# Side-chain replacements in a minibinder against a DUF1850 protein

The target is a DUF1850 domain-containing protein from the Terrabacteria group.

Target sequence: MRLPLLVAAVMLTAGLVGPSDALTVSDEQGRVRWQVPVAEGTSVVLQYTNSIYLAPTWERFVVRAGRLHLVDVNSTREAVLEYHRLAPPYRVEEGRLVAPVSGVVLDGYVLRIGPLGSPTLQVGSRTLPLYTAGVGAALRIAIRRAPRLAAWLHR

Starting binder sequence: MSEDEKIEVASFIEDSEGHIFILVEKFKNGNFLIFVGLDGEEKELEIEKEDLGKEYEIEVEGKKFSAKISNFKDVEKLASEIFDSLWEELLEEE

Every structure and outcome here is a computed prediction, and none comes from measurement.

## 1. Phe12→Tyr and Glu17→Tyr

The starting binder is the current lead. Its Phe12, in strand 1, rests against target Leu70, Leu106 and Tyr109, while its loop residue Glu17 hydrogen-bonds to the backbone of target Leu116 and Gly117. Relative to this lead, replacing both with tyrosine makes the predicted interaction much weaker.

Tyr12 keeps the old contacts, but Tyr17 loses those hydrogen bonds. That loss is a plausible cause, although this design cannot separate the replacements.

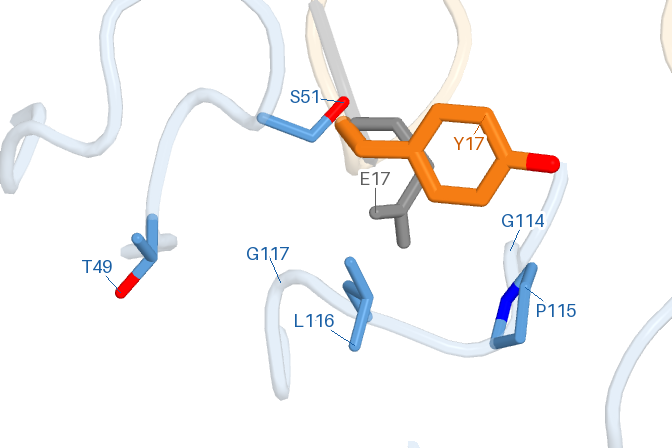
Glu17→Tyr, with the old side chain in gray, the new one in orange, and target residues including Ser51, Leu116 and Gly117 in blue. Each close-up shows one of several predicted models, with close polar atoms joined by dashes; the description keeps to bonds found in a majority of the models.

## 2. Phe83→Trp

Phe83, in the binder's helix, lies against target Arg112. Once tryptophan takes its place, the binder is predicted to hold the target far more loosely.

No reliable bound arrangement emerges, so contacts cannot explain the result. The larger ring may simply not fit.

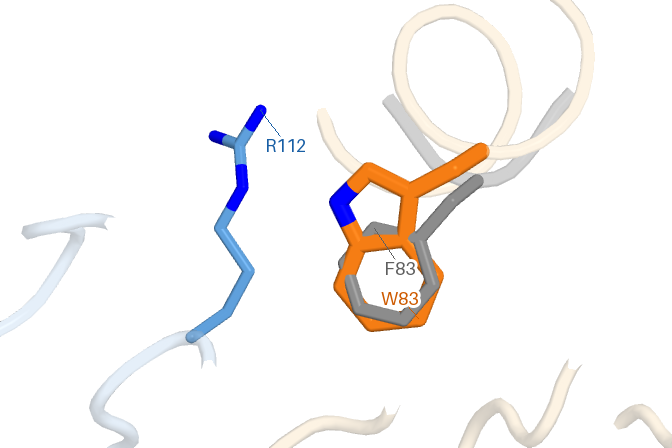
Phe83→Trp beside target Arg112.

## 3. Asp15→Trp

Binder Asp15, in strand 1, only grazes target Leu111 and Arg112. For predicted binding, replacing it with tryptophan is very harmful.

The new ring meets target Arg112 and Gly114, but binder Trp87 loses touch with Gly114, and binder Gly37 loses its hydrogen bond to target Tyr83. The added bulk seems to gain contact at the expense of the surrounding fit.

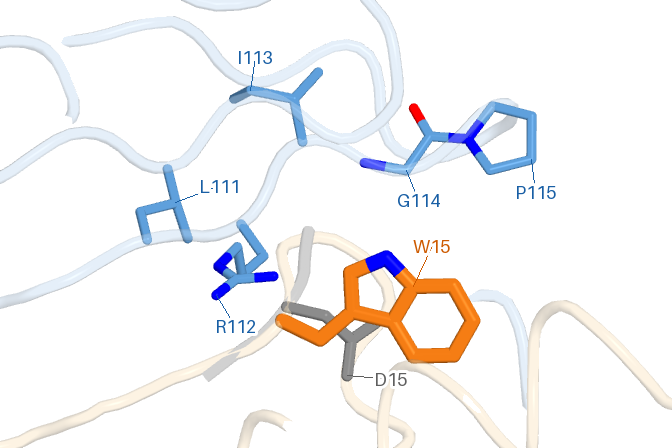
Asp15→Trp with target Leu111, Arg112 and Gly114.

## 4. Glu14→Pro and Glu76→Ala

Binder Glu14, in strand 1, pairs its backbone with target Val110 and Arg112, hydrogen-bonds to Tyr109 and sits near the like-charged Glu59. Glu76, in the binder's helix, faces another negative charge, target Asp107. With proline at 14 and alanine at 76, the binder ends up binding far worse in the prediction.

The complex cannot be modelled with confidence. Proline lacks the backbone NH used in strand pairing, which could outweigh any relief of charge repulsion, but neither replacement is tested alone.

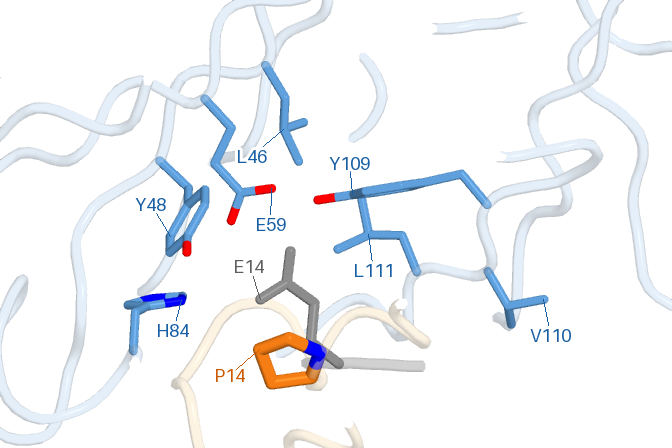
Glu14→Pro with target Glu59, Tyr109 and Val110.

## 5. Glu17→Arg

Binder Glu17 nestles against the target loop from Gly114 to Gly117. Replacing it with arginine likely disfavors complex formation, and by a wide margin.

Arg17 still touches this loop and bonds to target Ser51 through its backbone. Like tyrosine, however, it loses the hydrogen bonds to Leu116 and Gly117. Backbone NH groups need an acceptor, which suggests that this site suits a carboxylate far better than a donor such as arginine.

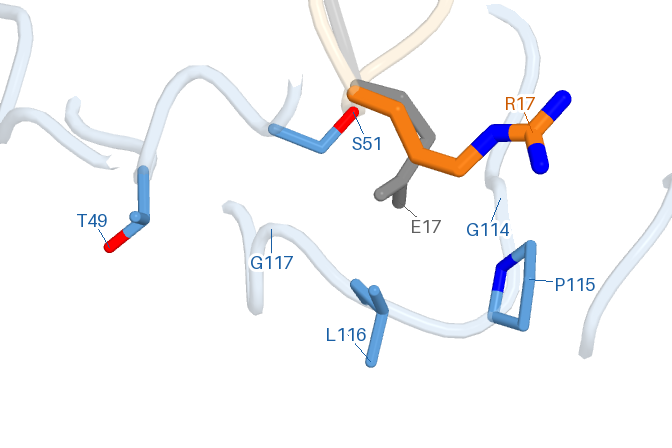
Glu17→Arg with target Ser51, Leu116 and Gly117.

## 6. Glu14→Leu

This design puts leucine in place of binder Glu14, which hydrogen-bonds to target Tyr109 close to Glu59. Relative to the current lead, the replacement makes the computed interaction much weaker.

Leu14 preserves the strand pairing and touches target Tyr109 and Leu111, but its side chain cannot hydrogen-bond. The polar contact appears to be worth more than escaping a nearby like charge.

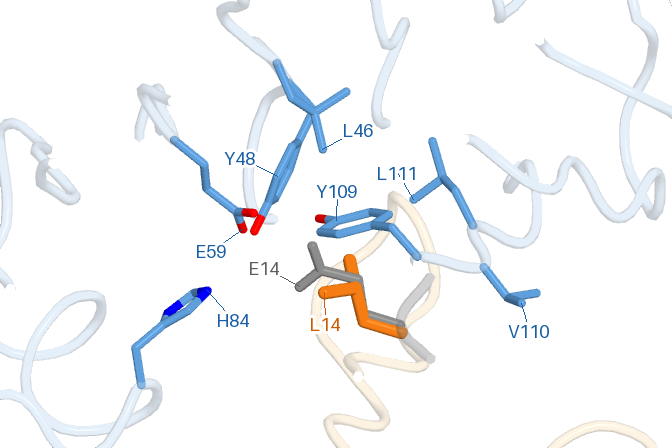
Glu14→Leu with target Glu59, Tyr109 and Leu111.

## 7. Gly18→Met and Phe35→Tyr

Gly18, in the binder's loop, skims target Tyr48, Asn50, Ile52 and Tyr83. Binder Phe35, in strand 3, leans on target Arg85. Once both replacements are made, the binder is expected to bind more loosely.

Met18 reaches target Tyr48, Tyr83 and His84, and Tyr35 stays against Arg85, but binder His19 loses contact with target Ile52. Giving the glycine position a side chain may distort the loop, though the tyrosine could also contribute.

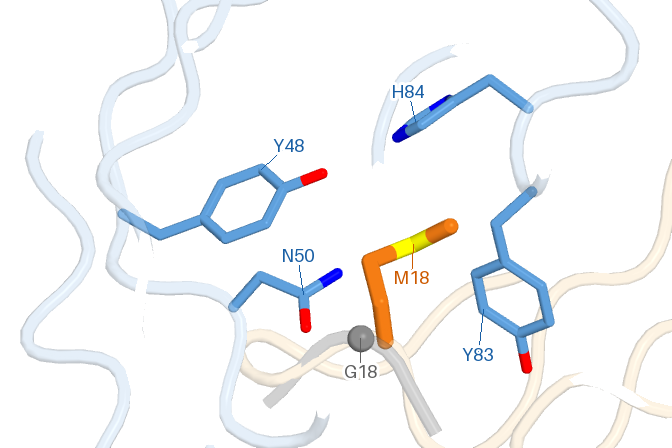
Gly18→Met with target Tyr48, Tyr83 and His84.

## 8. Leu33→Glu

Binder Leu33, in strand 3, makes only glancing contact with target Arg85. For predicted binding, replacing it with glutamate is essentially inconsequential, and the current lead stays.

Glu33 finds no lasting partner on the target. The position is probably too peripheral for an opposite charge to secure a salt bridge.

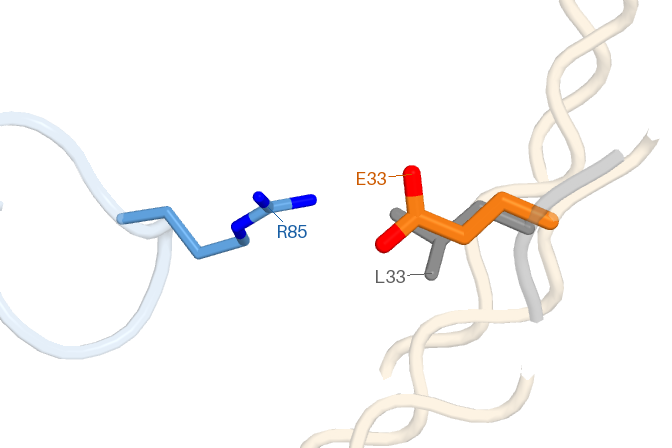
Leu33→Glu near target Arg85.

## 9. Asp15→Glu and Ser16→Asp

Binder Asp15 brushes target Leu111 and Arg112. Its loop neighbor Ser16 pairs backbones with target Arg112, hydrogen-bonds to the Gly114 backbone and touches Pro119. As for this pair of replacements, the binder ends up with far worse predicted binding.

There is no dependable model of the complex to inspect. Aspartate may be too large or too charged for the serine's niche, but its effect cannot be separated from that of Glu15.

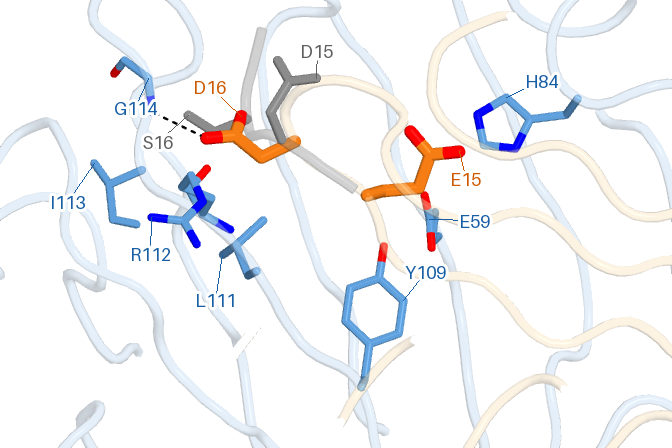
Ser16→Asp and Asp15→Glu with target Leu111, Arg112 and Gly114.

## 10. Ser16→Trp

Here binder Ser16, tucked beside target Gly114 and Pro119, changes alone. Tryptophan likely disfavors complex formation to a large degree.

Again the binder settles into no trustworthy position. A reasonable inference is that an indole ring cannot fit where a small hydroxyl meets the target's backbone.

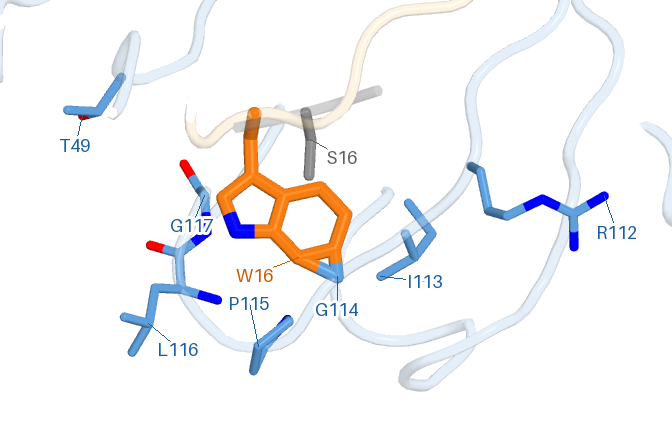
Ser16→Trp with target Thr49 and Arg112 through Gly117.

## 11. Gly37→Asn

Binder Gly37, in strand 3, hydrogen-bonds through its backbone to target Tyr83. Relative to the current lead, still the starting binder, asparagine makes the predicted interaction stronger. This design becomes the current lead.

Asn37 lies against Tyr83 and hydrogen-bonds to its backbone. Elsewhere, binder Glu14 gains a hydrogen bond to target His84, while binder His19 loses its bond to target Ser51. The short amide probably helps by supplying packing and polar reach that glycine lacks.

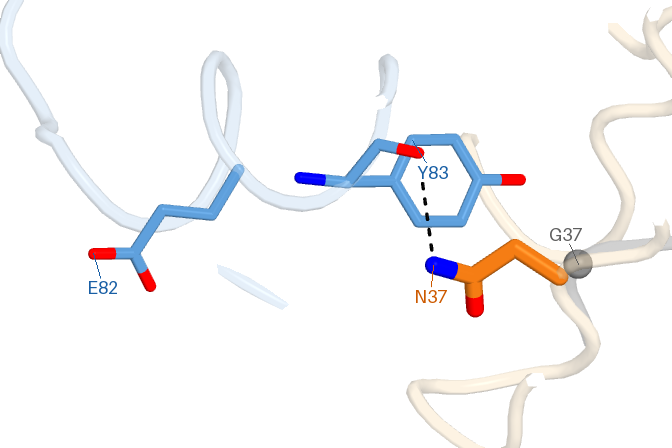
Gly37→Asn with target Glu82 and Tyr83.

## 12. Asp15→Arg and Phe21→Met

In the current lead, Asp15 rests on target Arg112, and Phe21, in strand 2, sits against target Tyr83 and His84. Once arginine and methionine replace them, the binder is predicted to bind much more loosely.

Arg15 forms a salt bridge with target Glu59 and takes up the backbone pairing that binder Glu14 makes in the lead. Binder Ala10 and Ser11 lose hydrogen bonds to the target, and Met21 scarcely reaches Tyr83 and His84. Strand 1 appears to slip out of register, and either this or the lost aromatic packing could outweigh the salt bridge.

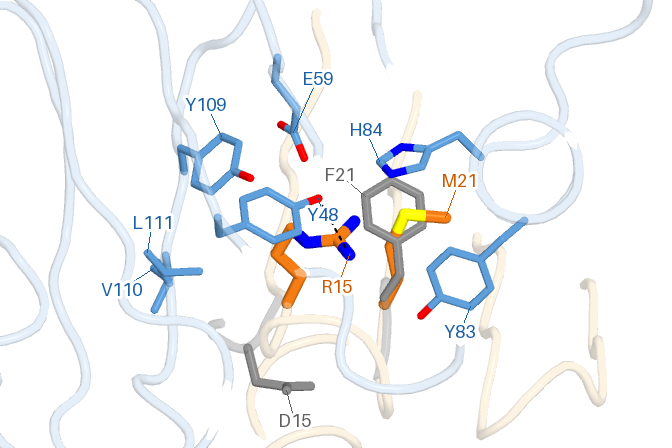
Asp15→Arg and Phe21→Met, with the old binder laid onto the new pose, near target Glu59, Tyr83, His84 and Tyr109.

## 13. Ser16→Gly

Binder Ser16 now touches target Tyr48 and Pro119, and still bonds to the backbone of Arg112 and Gly114. Trimming it to glycine likely disfavors complex formation.

Gly16 keeps only faint contacts, without those hydrogen bonds. The penalty is milder than with tryptophan, but small size alone seems insufficient: serine's hydroxyl probably helps anchor the loop.

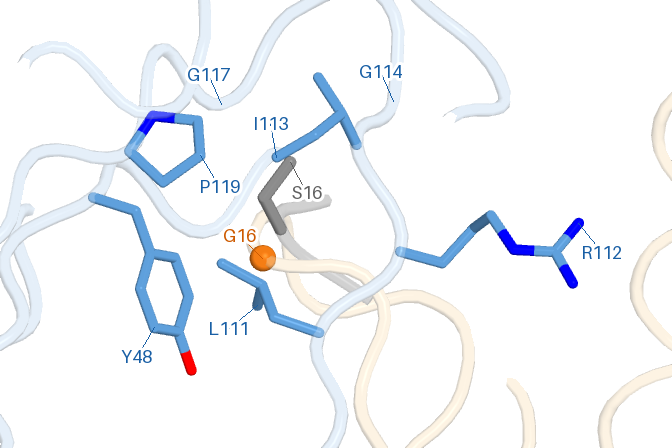
Ser16→Gly with target Tyr48, Arg112, Gly114 and Pro119.

## 14. Phe12→Ile and Glu76→Lys

Binder Phe12 contacts target Leu70, Leu106 and Tyr109, while binder Glu76 remains near the like-charged target Asp107. With isoleucine and lysine in these places, the binder ends up binding better in the prediction. Both replacements join Asn37 in the current lead.

Lys76 forms a salt bridge with Asp107, which also gains a hydrogen bond from binder Ser11. Ile12 gives up Leu70 but keeps its other contacts. Turning repulsion into attraction is a plausible benefit, and β-branched isoleucine suits a strand, but neither replacement can take sole credit.

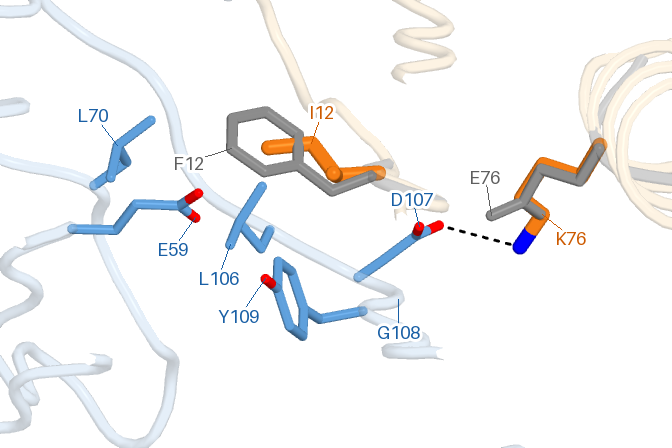
Phe12→Ile and Glu76→Lys with target Leu70, Leu106, Asp107 and Tyr109.

## 15. Glu17→Asp and Trp87→Phe

Binder Glu17 bonds to the backbone of target Leu116 and Gly117, and Trp87, in the binder's helix, lies against target Arg112 and Ile113. Together these replacements likely leave complex formation about unchanged, and they are not carried forward.

Asp17 retains the hydrogen bonds that tyrosine and arginine lose, supporting the idea that the carboxylate matters more than side-chain length. Phe87 stays on Arg112 and meets target Gly136 in place of Ile113.

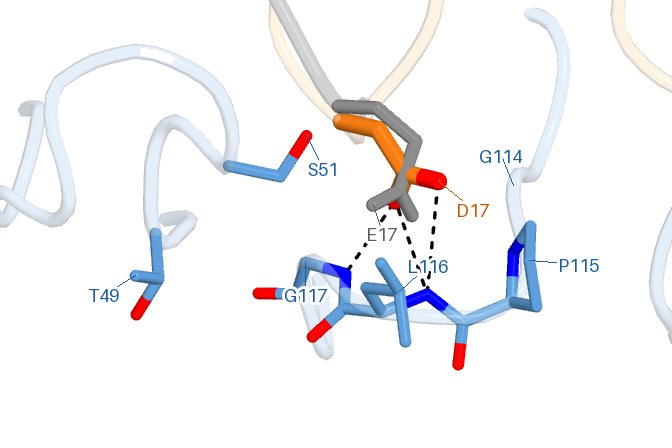
Glu17→Asp with target Ser51, Leu116 and Gly117.

## What this target wants from a binder

The best design carries Phe12→Ile, Gly37→Asn and Glu76→Lys, and is predicted to bind far better than the starting binder.

Final binder sequence: MSEDEKIEVASIIEDSEGHIFILVEKFKNGNFLIFVNLDGEEKELEIEKEDLGKEYEIEVEGKKFSAKISNFKDVKKLASEIFDSLWEELLEEE

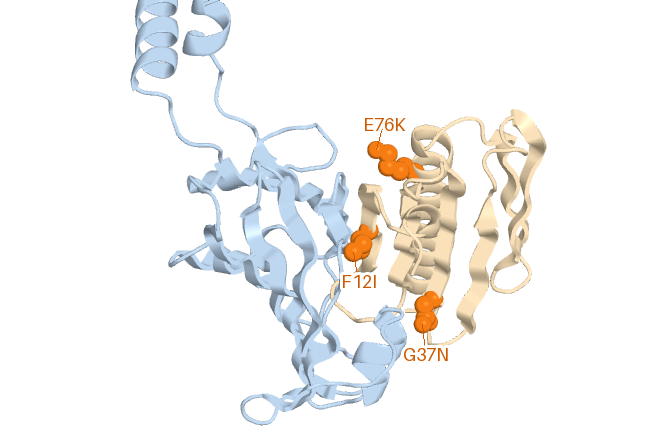
The final complex, with the target in pale blue, the binder in pale orange and the side chains that differ from the start as orange spheres.

The predictions favor a binder whose residues 10 to 16 pair in register with the target backbone between Val105 and Arg112. Along that stretch they favor a hydrophobic side chain at binder position 12, a hydrogen-bonding glutamate at 14, aspartate at 15 and serine at 16. Position 17 does best with a carboxylate facing the backbone of target Leu116 and Gly117.

Around this core, they favor asparagine at binder position 37 against target Tyr83, and lysine at 76 opposite target Asp107, at least in combination with Ile12. The best design also keeps aromatic rings at binder position 21, against target Tyr83 and His84, and at binder positions 83 and 87, against target Arg112.

The predictions argue against tryptophan at binder positions 15, 16 or 83, and against removing the side-chain hydrogen bonds at 14, 16 or 17, even when the replacement offers new packing.